# Reading an antibody interface on bacterial ribosomal protein bS20, mutation by mutation

The most distinctive residue of this site is a glutamate on a helix, a lone acid among basic neighbours. The target is small ribosomal subunit protein bS20 from Bacteria, which helps build the small ribosomal subunit, and the binder is an antibody Fv with a heavy and a light chain. Every structure and every ranking here is computed, not measured, so real binding remains unknown.

Target sequence: MANIKSQIKRNRQNEKRRLRNRTVRGTARTAVNNARKVVETGKPESKEAVMKAISMLDKAAEKGVIHKNNAARRKSRLMKHLAALTGKSE

Starting binder: VH: DVQLVESGGGLVQPGGSRKLSCAASGFTIDDYYMHWVRQAPEKGLEWVAYISAGEDLDYYADTVKGRFTISRDNPKNTLFLQMTSLRSEDTAMYYCARALGRSRGSRGRMGVWGAGTTVTVSS VL: DIQLTQSPASLAVSLGQRVTISCRASESLSENVPNRLQWYQQKPGQPPKLLIYAASKLASGVPARFSGSGSGTDFSLNIHPVEEDDIAMYFCQQGQQTPPTFGGGTKLEIK

Predicted starting complex, target first:
Amino acid sequence: MANIKSQIKRNRQNEKRRLRNRTVRGTARTAVNNARKVVETGKPESKEAVMKAISMLDKAAEKGVIHKNNAARRKSRLMKHLAALTGKSE
Amino acid sequence: DVQLVESGGGLVQPGGSRKLSCAASGFTIDDYYMHWVRQAPEKGLEWVAYISAGEDLDYYADTVKGRFTISRDNPKNTLFLQMTSLRSEDTAMYYCARALGRSRGSRGRMGVWGAGTTVTVSS
Amino acid sequence: DIQLTQSPASLAVSLGQRVTISCRASESLSENVPNRLQWYQQKPGQPPKLLIYAASKLASGVPARFSGSGSGTDFSLNIHPVEEDDIAMYFCQQGQQTPPTFGGGTKLEIK
């Protein structure tokens, strides 16, 4: 009986984690896509959009929803893009 | 030789639709920011739209937003401008233009231009 | 949006003279931002041709008698000496922010 009860609890926890991970991953994807679009305009809002996307990627990596190397690569790409369109790198 | 050739212009009634094509040769269009720029008769240049290199992020002038769509077909090396709900003020020569270089730093430097195709919106 | 105001709207000069065309931006164009300020030449019946990019850099194949200068909000295109082949419309253009915008144009004629 304890073994069956333990399996039921584990299954509920797994399902809750899957739903949370989907939401966190979706929020990060949305922020990244928005940042990519805004930064191409060269407008002042670009920095804010990139910082929000970086925050969402850091949260996703902290929760283990995406690998830290994946998050680092995406952040680096966004920062490089921001610098190329709005910064001094010309 | 790098070349852009526009086609698909012509006479269209108000409210009508028209799809412009821009055939590119001598380079791969997916590597460059691509633009549409128009010029009404005896008027200046007006930027219409661009599409980003490799990522298909598209941007439009407020005057055409919601009515025009820029796209490309990479296998055909061809850029498109789908125009709908056409108005008399859309009457212009439409130019296809390529960014000067492949970098994001060149996106707004229109280095290569086609000869244009004319769209006339008239009753 | 960044508006560009060109002056003069038209001018006529003699062969060999110097021409200066002005472009004023409604917002400062940052010196180190790529795509900030371009100049295009459009001869009668032809598409535009890029002359100057990044305010002062000549495009490939453009004669050295064309030059560009300026920063912030004030930019100039200089042509010296003016030749018969320079009869055209000239447009400044900024690509720093979307939407890219053009000046109203300057018509150059030879007396």

Residues are numbered sequentially along each chain. Binder residues always carry a heavy-chain or light-chain label; the rest belong to the target.

That glutamate is E40, with R36, K37 and K43 close by in sequence. A second helix supplies H81, A84, L85 and T86, a greasier surface. In the starting model, heavy-chain Y33, Y50, R104 and R107 all hydrogen-bond or pair with E40, heavy-chain E55 and D58 form salt bridges with R36 and K37, and light-chain T98 sits against T41. This design is the first parent.

## Heavy-chain Y50N with light-chain N32K and Q97Y

This triple mutant is far inferior to the parent by the score, so the parent stays. Heavy-chain Y50 had hydrogen-bonded to the backbone of E40, light-chain N32 had rested on K88, and light-chain Q97 on K43. The model gives no trustworthy placement for the replacements. One plausible problem is light-chain K32, which brings a positive charge towards a lysine, but the three mutations cannot be separated.

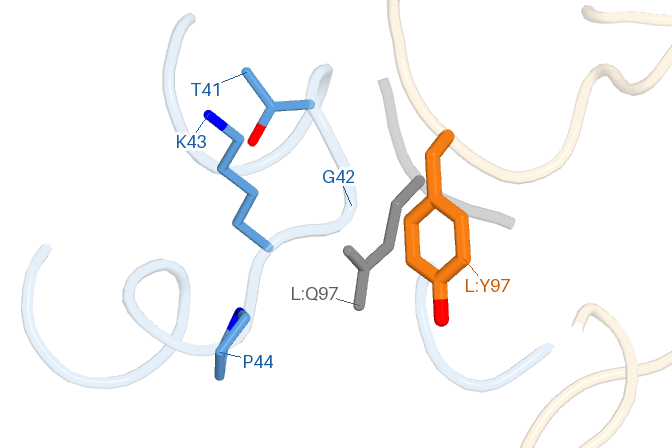
Close-up of light-chain Q97Y near target residues T41, G42, K43 and P44, with the old side chain gray, the new one orange and the target blue. Here and below, any dashes link polar atoms that lie close in one sampled model; the text follows the consensus of the predictions, so the two can differ.

## Light-chain V33S, N35D and T98I

Together these mutations make a mutant that is inferior by the score, and the parent is kept. Light-chain V33 had touched T86, N35 had no lasting contact, and T98 had paired with T41 backbone to backbone while its side chain lay against the same residue. The new pose is too uncertain to read. Isoleucine at light-chain 98 lacks threonine's hydroxyl, which may matter in this polar spot, though the blame could lie with either partner.

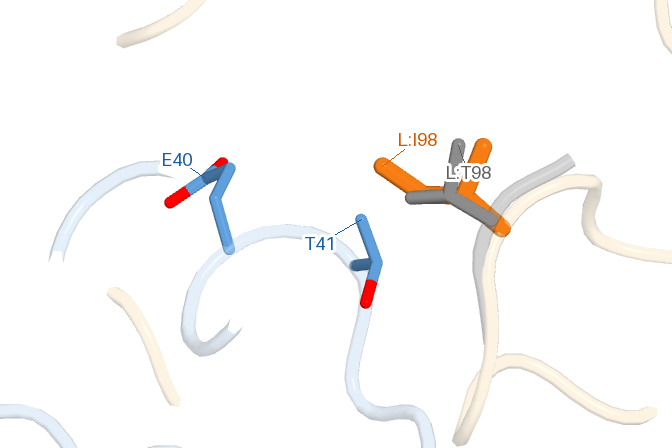
Close-up of light-chain T98I beside target residues E40 and T41.

## Heavy-chain E55Q with light-chain A54F and T98S

By the score, this mutant is level with the parent, which stays in place. Heavy-chain E55 had a salt bridge to R36 but also sat near the like-charged E40; Q55 keeps no steady contact. Light-chain F54 only grazes E90, where A54 had touched nothing. Light-chain S98 preserves both the backbone pairing and the contact with T41, perhaps because serine, like threonine, is small and carries a hydroxyl. Elsewhere, heavy-chain Y50 gains contact with E40 while Y59 loses its hydrogen bond to the backbone of K37.

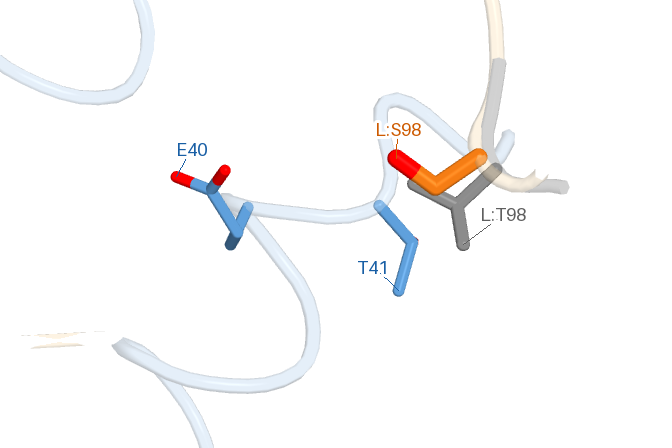
Close-up of light-chain T98S beside target residues E40 and T41.

## Heavy-chain Y33L with light-chain T98E

The double mutant is far inferior by the score, and the parent carries on. Heavy-chain Y33 had both hydrogen-bonded to E40 and lain against it; light-chain T98 had its usual pairing with T41. Neither new side chain is placed with confidence. Glutamate at light-chain 98 would put a negative charge near E40, a likely source of repulsion, but leucine's inability to hydrogen-bond through its side chain may count as well.

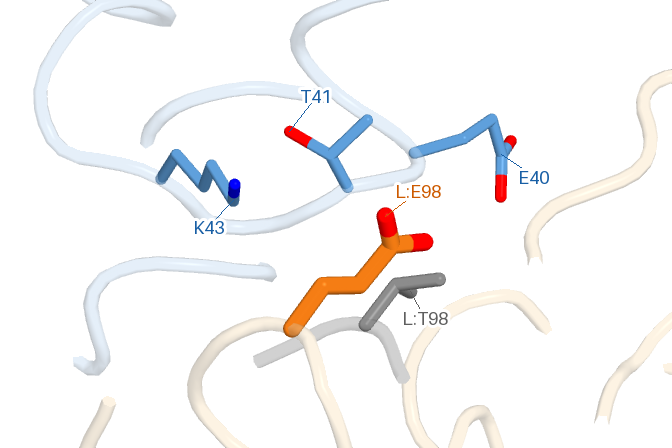
Close-up of light-chain T98E near target residues E40, T41 and K43.

## Heavy-chain E55W and L57K with light-chain T98Q

Here the mutant is again far inferior by the score, so nothing is carried forward. The parent's heavy-chain E55 pairs with R36, L57 covers part of E40, and light-chain T98 meets T41. What replaces those contacts cannot be read from the model. Losing the charge at heavy-chain 55 is a weak explanation, since E55Q lost it too in a mutant that held level; tryptophan's bulk may be harder to accommodate. The other two mutations remain equally open suspects.

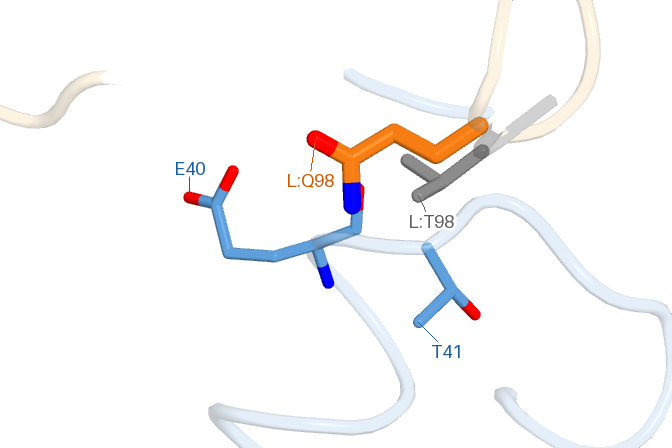
Close-up of light-chain T98Q beside target residues E40 and T41.

## Heavy-chain Y33H and G105D with light-chain V33F

This combination comes out level with the parent by the score, and the parent is unchanged. Heavy-chain H33 keeps the tyrosine's hydrogen bond to E40 and its packing there, as a smaller ring that can still hydrogen-bond plausibly would. Heavy-chain position 105 has no steady contact before or after. Light-chain F33 reaches L85 as well as T86. Heavy-chain R107 gains a salt bridge with E40, while R104 loses its contact with L85.

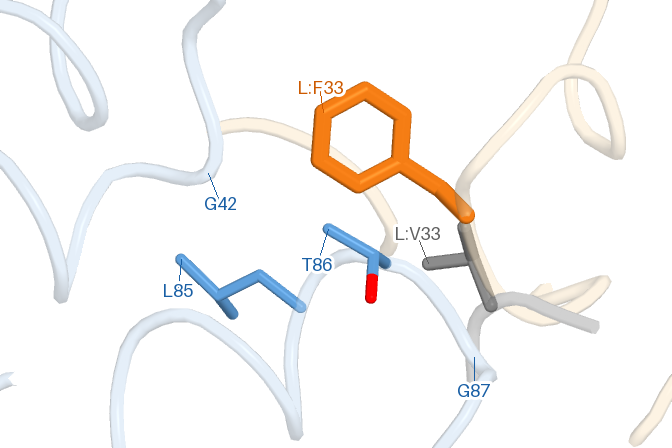
Close-up of light-chain V33F near target residues G42, L85, T86 and G87.

## Heavy-chain R104M

This single mutant is superior by the score and becomes the new parent. Heavy-chain R104 had formed a salt bridge with E40, hydrogen-bonded to H81 and leaned on H81 and L85. M104 gives up the charged and polar contacts and nestles against V39, E40, H81, A84 and L85. A flexible, uncharged side chain probably suits this mostly nonpolar pocket better, and because the mutation stands alone, the gain is its own.

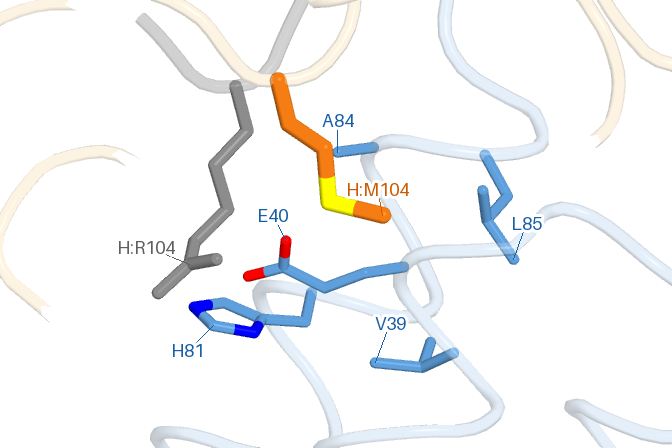
Close-up of heavy-chain R104M with target residues V39, E40, H81, A84 and L85.

## Heavy-chain Y50I and S103P with light-chain R36S

Measured against the new parent, this mutant is inferior by the score and is dropped. Heavy-chain Y50 had hydrogen-bonded to the backbone of E40, and I50 holds nothing steadily. Heavy-chain S103 had only brushed E90, and light-chain R36 had lightly touched A84, L85, G87 and S89; P103 and S36 do neither. Heavy-chain D58 also loses its contacts with K37. Isoleucine offers neither a hydroxyl nor an aromatic ring at position 50, which may be part of the cost.

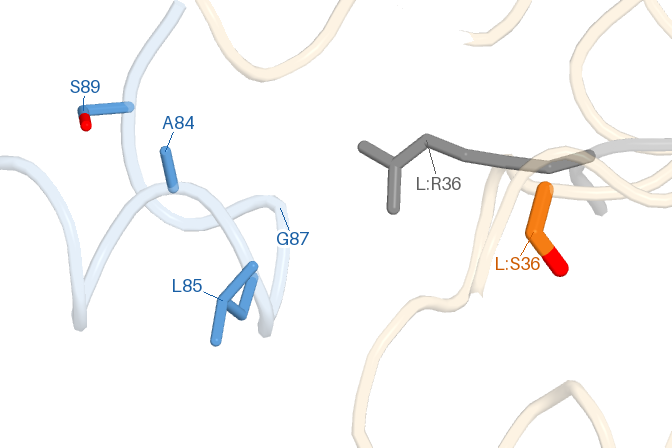
Close-up of light-chain R36S near target residues A84, L85, G87 and S89.

## Heavy-chain S106Q

Tested alone, this mutation leaves the score level with the parent's, and the parent stays. Heavy-chain S106 had only skimmed E90 at the very end of the target chain, and Q106 makes no lasting contact at all. With so little at stake before the change, a neutral result is unsurprising.

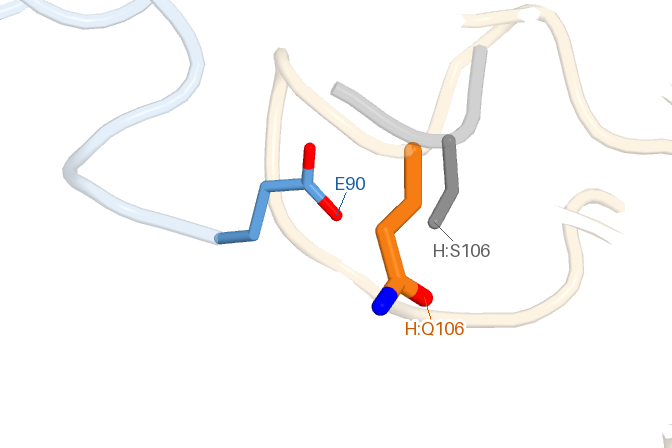
Close-up of heavy-chain S106Q near target residue E90.

## Heavy-chain L57I with light-chain N32F

The pair is inferior by the score, so the parent survives. Oddly, most direct contacts look sound: heavy-chain I57 still covers R36 and E40, and light-chain F32 settles on L85 and T86, which N32 had hardly met. Light-chain T98 even gains a hydrogen bond to the backbone of E40. Heavy-chain D58 loses its salt bridge with K37, but overall the contacts do not clearly explain the drop.

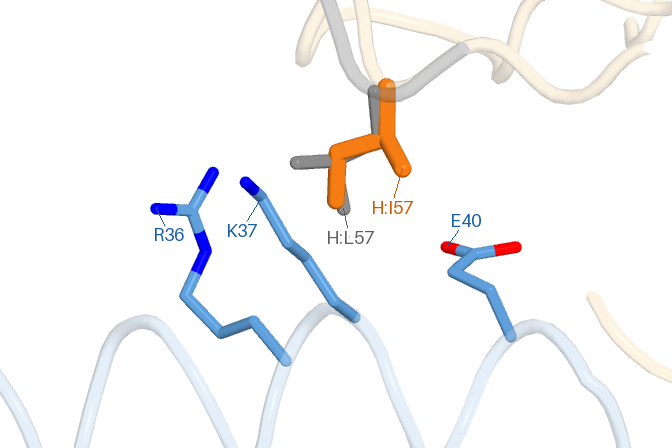
Close-up of heavy-chain L57I near target residues R36, K37 and E40.

## Light-chain T98V

On its own, this mutation is inferior by the score, and the parent is retained. Light-chain V98 keeps the backbone pairing with T41 and still lies against it. Valine has nearly threonine's shape but no hydroxyl, so the lost polarity is a reasonable suspect. Away from the mutation, heavy-chain D58 lets go of K37 and L57 of R36.

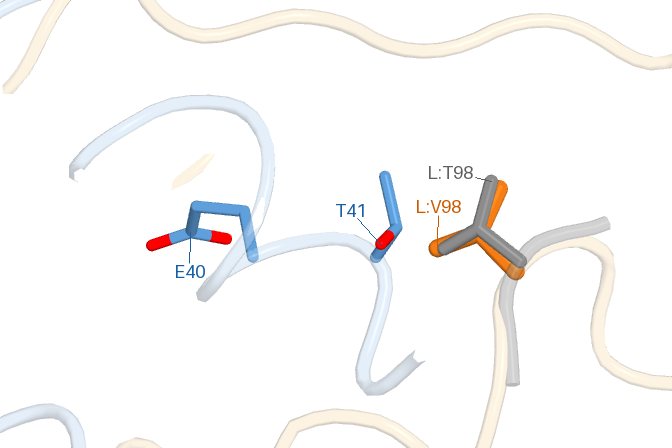
Close-up of light-chain T98V beside target residues E40 and T41.

## Heavy-chain R109H with light-chain N32R and T98E

This triple mutant is far inferior by the score; the parent remains. Heavy-chain R109 had a salt bridge with E90, light-chain N32 had lightly met L85 and T86, and T98 had its pairing with T41. No reliable new contacts can be described. As before, glutamate at light-chain 98 would sit close to E40, and like charges may repel, though the other mutations could contribute.

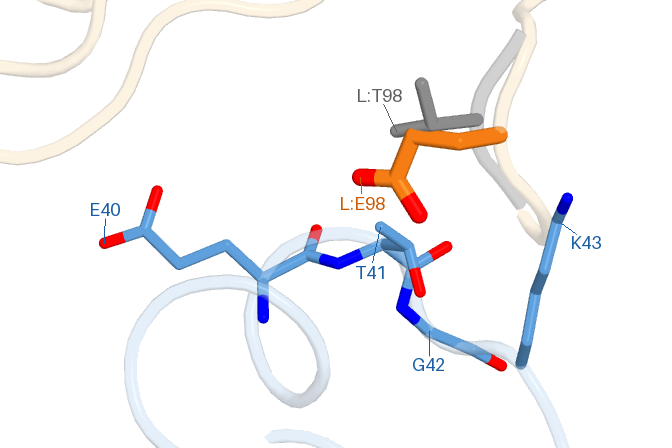
Light-chain T98E, the mutant laid onto the parent's pose, with target residues E40, T41, G42 and K43.

## Heavy-chain Y33H with L57I

Paired this way, the two mutations give a mutant that is superior by the score, and it becomes the parent. Heavy-chain H33 retains the hydrogen bond to E40 but less of the packing, while I57 touches K37 in addition to R36 and E40. Light-chain T98 gains a hydrogen bond to the backbone of E40. Heavy-chain D58 loses its hold on K37, so that loss need not sink a design. A compact, greasy side chain still seems to fit at position 57, but the gain belongs to the pair.

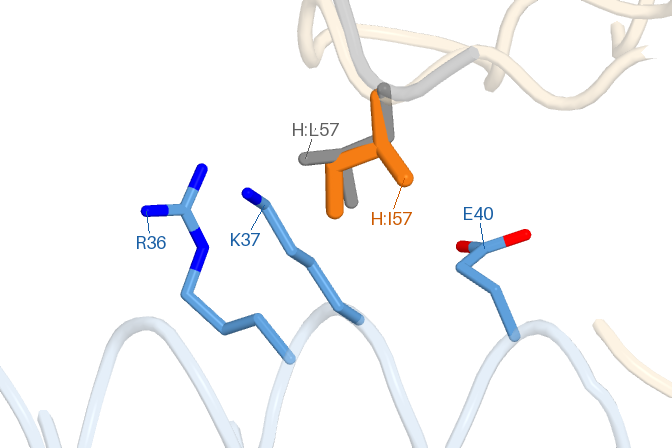
Close-up of heavy-chain L57I near target residues R36, K37 and E40.

## Heavy-chain E55D with R107S

This mutant is far inferior by the score, and the parent is kept. Heavy-chain D55 holds the salt bridge with R36 despite its shorter side chain. Heavy-chain R107, however, had hydrogen-bonded to the backbone of E40, and S107 has no steady contact, probably because it is too short to reach. That makes position 107 the likelier culprit, without proving it.

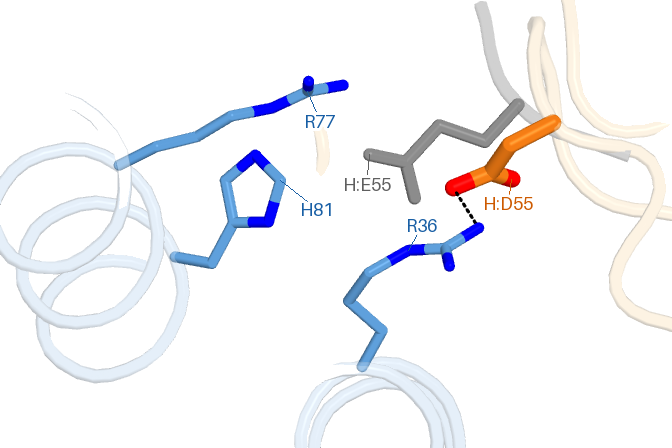
Close-up of heavy-chain E55D near target residues R36, R77 and H81.

## Heavy-chain Y50F with light-chain N32F and V33S

The triple mutant is superior by the score and is carried forward as the parent. Heavy-chain F50 trades the tyrosine's hydrogen bond for packing on E40. Light-chain N32 had barely met T86, whereas F32 spreads over G42, K43, P44, L85 and T86; S33 keeps only a light touch on L85 and T86. The broad aromatic contact from F32 is a plausible source of the gain, though the three mutations arrive together. Heavy-chain E55 also reaches R77.

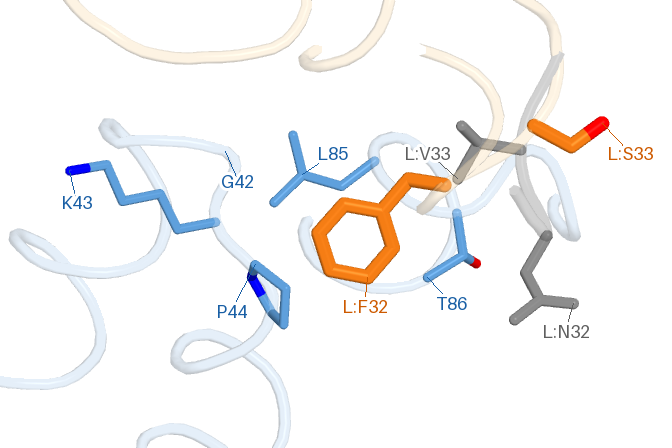
Light-chain N32F and V33S, the old binder laid onto the new pose, with target residues G42, K43, P44, L85 and T86.

## Heavy-chain D58W with R107Y

The double mutant is far inferior by the score, leaving the parent in place. Heavy-chain D58 had only skirted K37, while R107 hydrogen-bonded to the backbone of E40. The modelled pose is too unsure to show what the new rings do. Both mutations swap a charged side chain for a bulky aromatic one, which may fit poorly here, but they cannot be told apart.

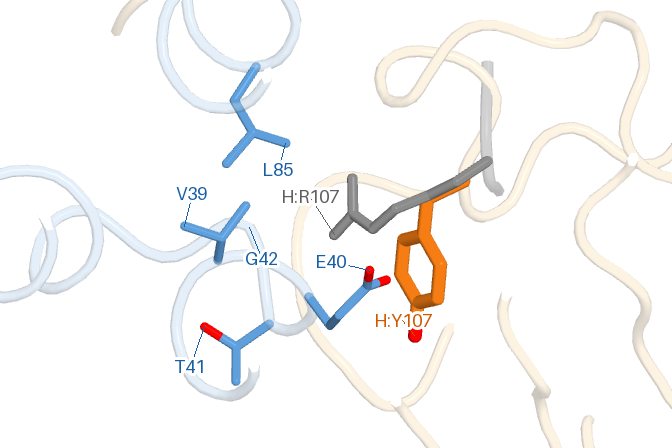
Heavy-chain R107Y, the mutant laid onto the parent's pose, with target residues V39, E40, T41, G42 and L85.

## The best design

The overall best is the mutant that brought in heavy-chain Y50F with light-chain N32F and V33S, on top of heavy-chain R104M, Y33H and L57I. It is far superior to the starting design by the score, and its predicted interface is confident.

Final binder: VH: DVQLVESGGGLVQPGGSRKLSCAASGFTIDDYHMHWVRQAPEKGLEWVAFISAGEDIDYYADTVKGRFTISRDNPKNTLFLQMTSLRSEDTAMYYCARALGRSMGSRGRMGVWGAGTTVTVSS VL: DIQLTQSPASLAVSLGQRVTISCRASESLSEFSPNRLQWYQQKPGQPPKLLIYAASKLASGVPARFSGSGSGTDFSLNIHPVEEDDIAMYFCQQGQQTPPTFGGGTKLEIK

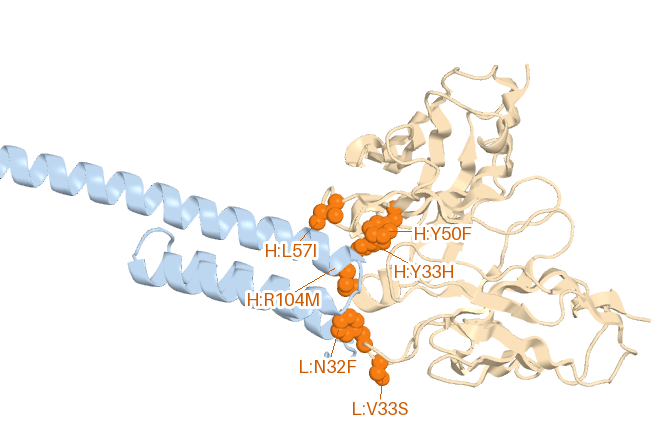
The whole final complex, with the target pale blue, the binder pale orange and the side chains that differ from the start as orange spheres.

## What this target wants from a binder

The predictions favor surrounding E40 with contacts that do not all depend on charge. Heavy-chain 33 suits a ring that can hydrogen-bond to it, as tyrosine and histidine do. Heavy-chain 50 appears to favor an aromatic residue, and 57 a compact greasy one, though L57I fared differently with different partners. Heavy-chain 104 gives the clearest lesson: methionine outscores arginine against V39, H81 and L85.

Acids at heavy-chain 55 can pair with R36, and in the final model with R77, yet glutamine was tolerated in one combination. Keeping arginine at heavy-chain 107 looks prudent, since both mutants that replaced it fell far behind, each with another mutation present.

On the light chain, phenylalanine at 32 can cover the surface from G42 to P44 along with L85 and T86, but it was favored in only one of two combinations. Lysine and arginine there appeared only in mutants that did badly. Position 98 favors a small side chain with a hydroxyl: serine held level, while valine alone was inferior. Glutamate there is best avoided so close to E40, although it was never tested by itself.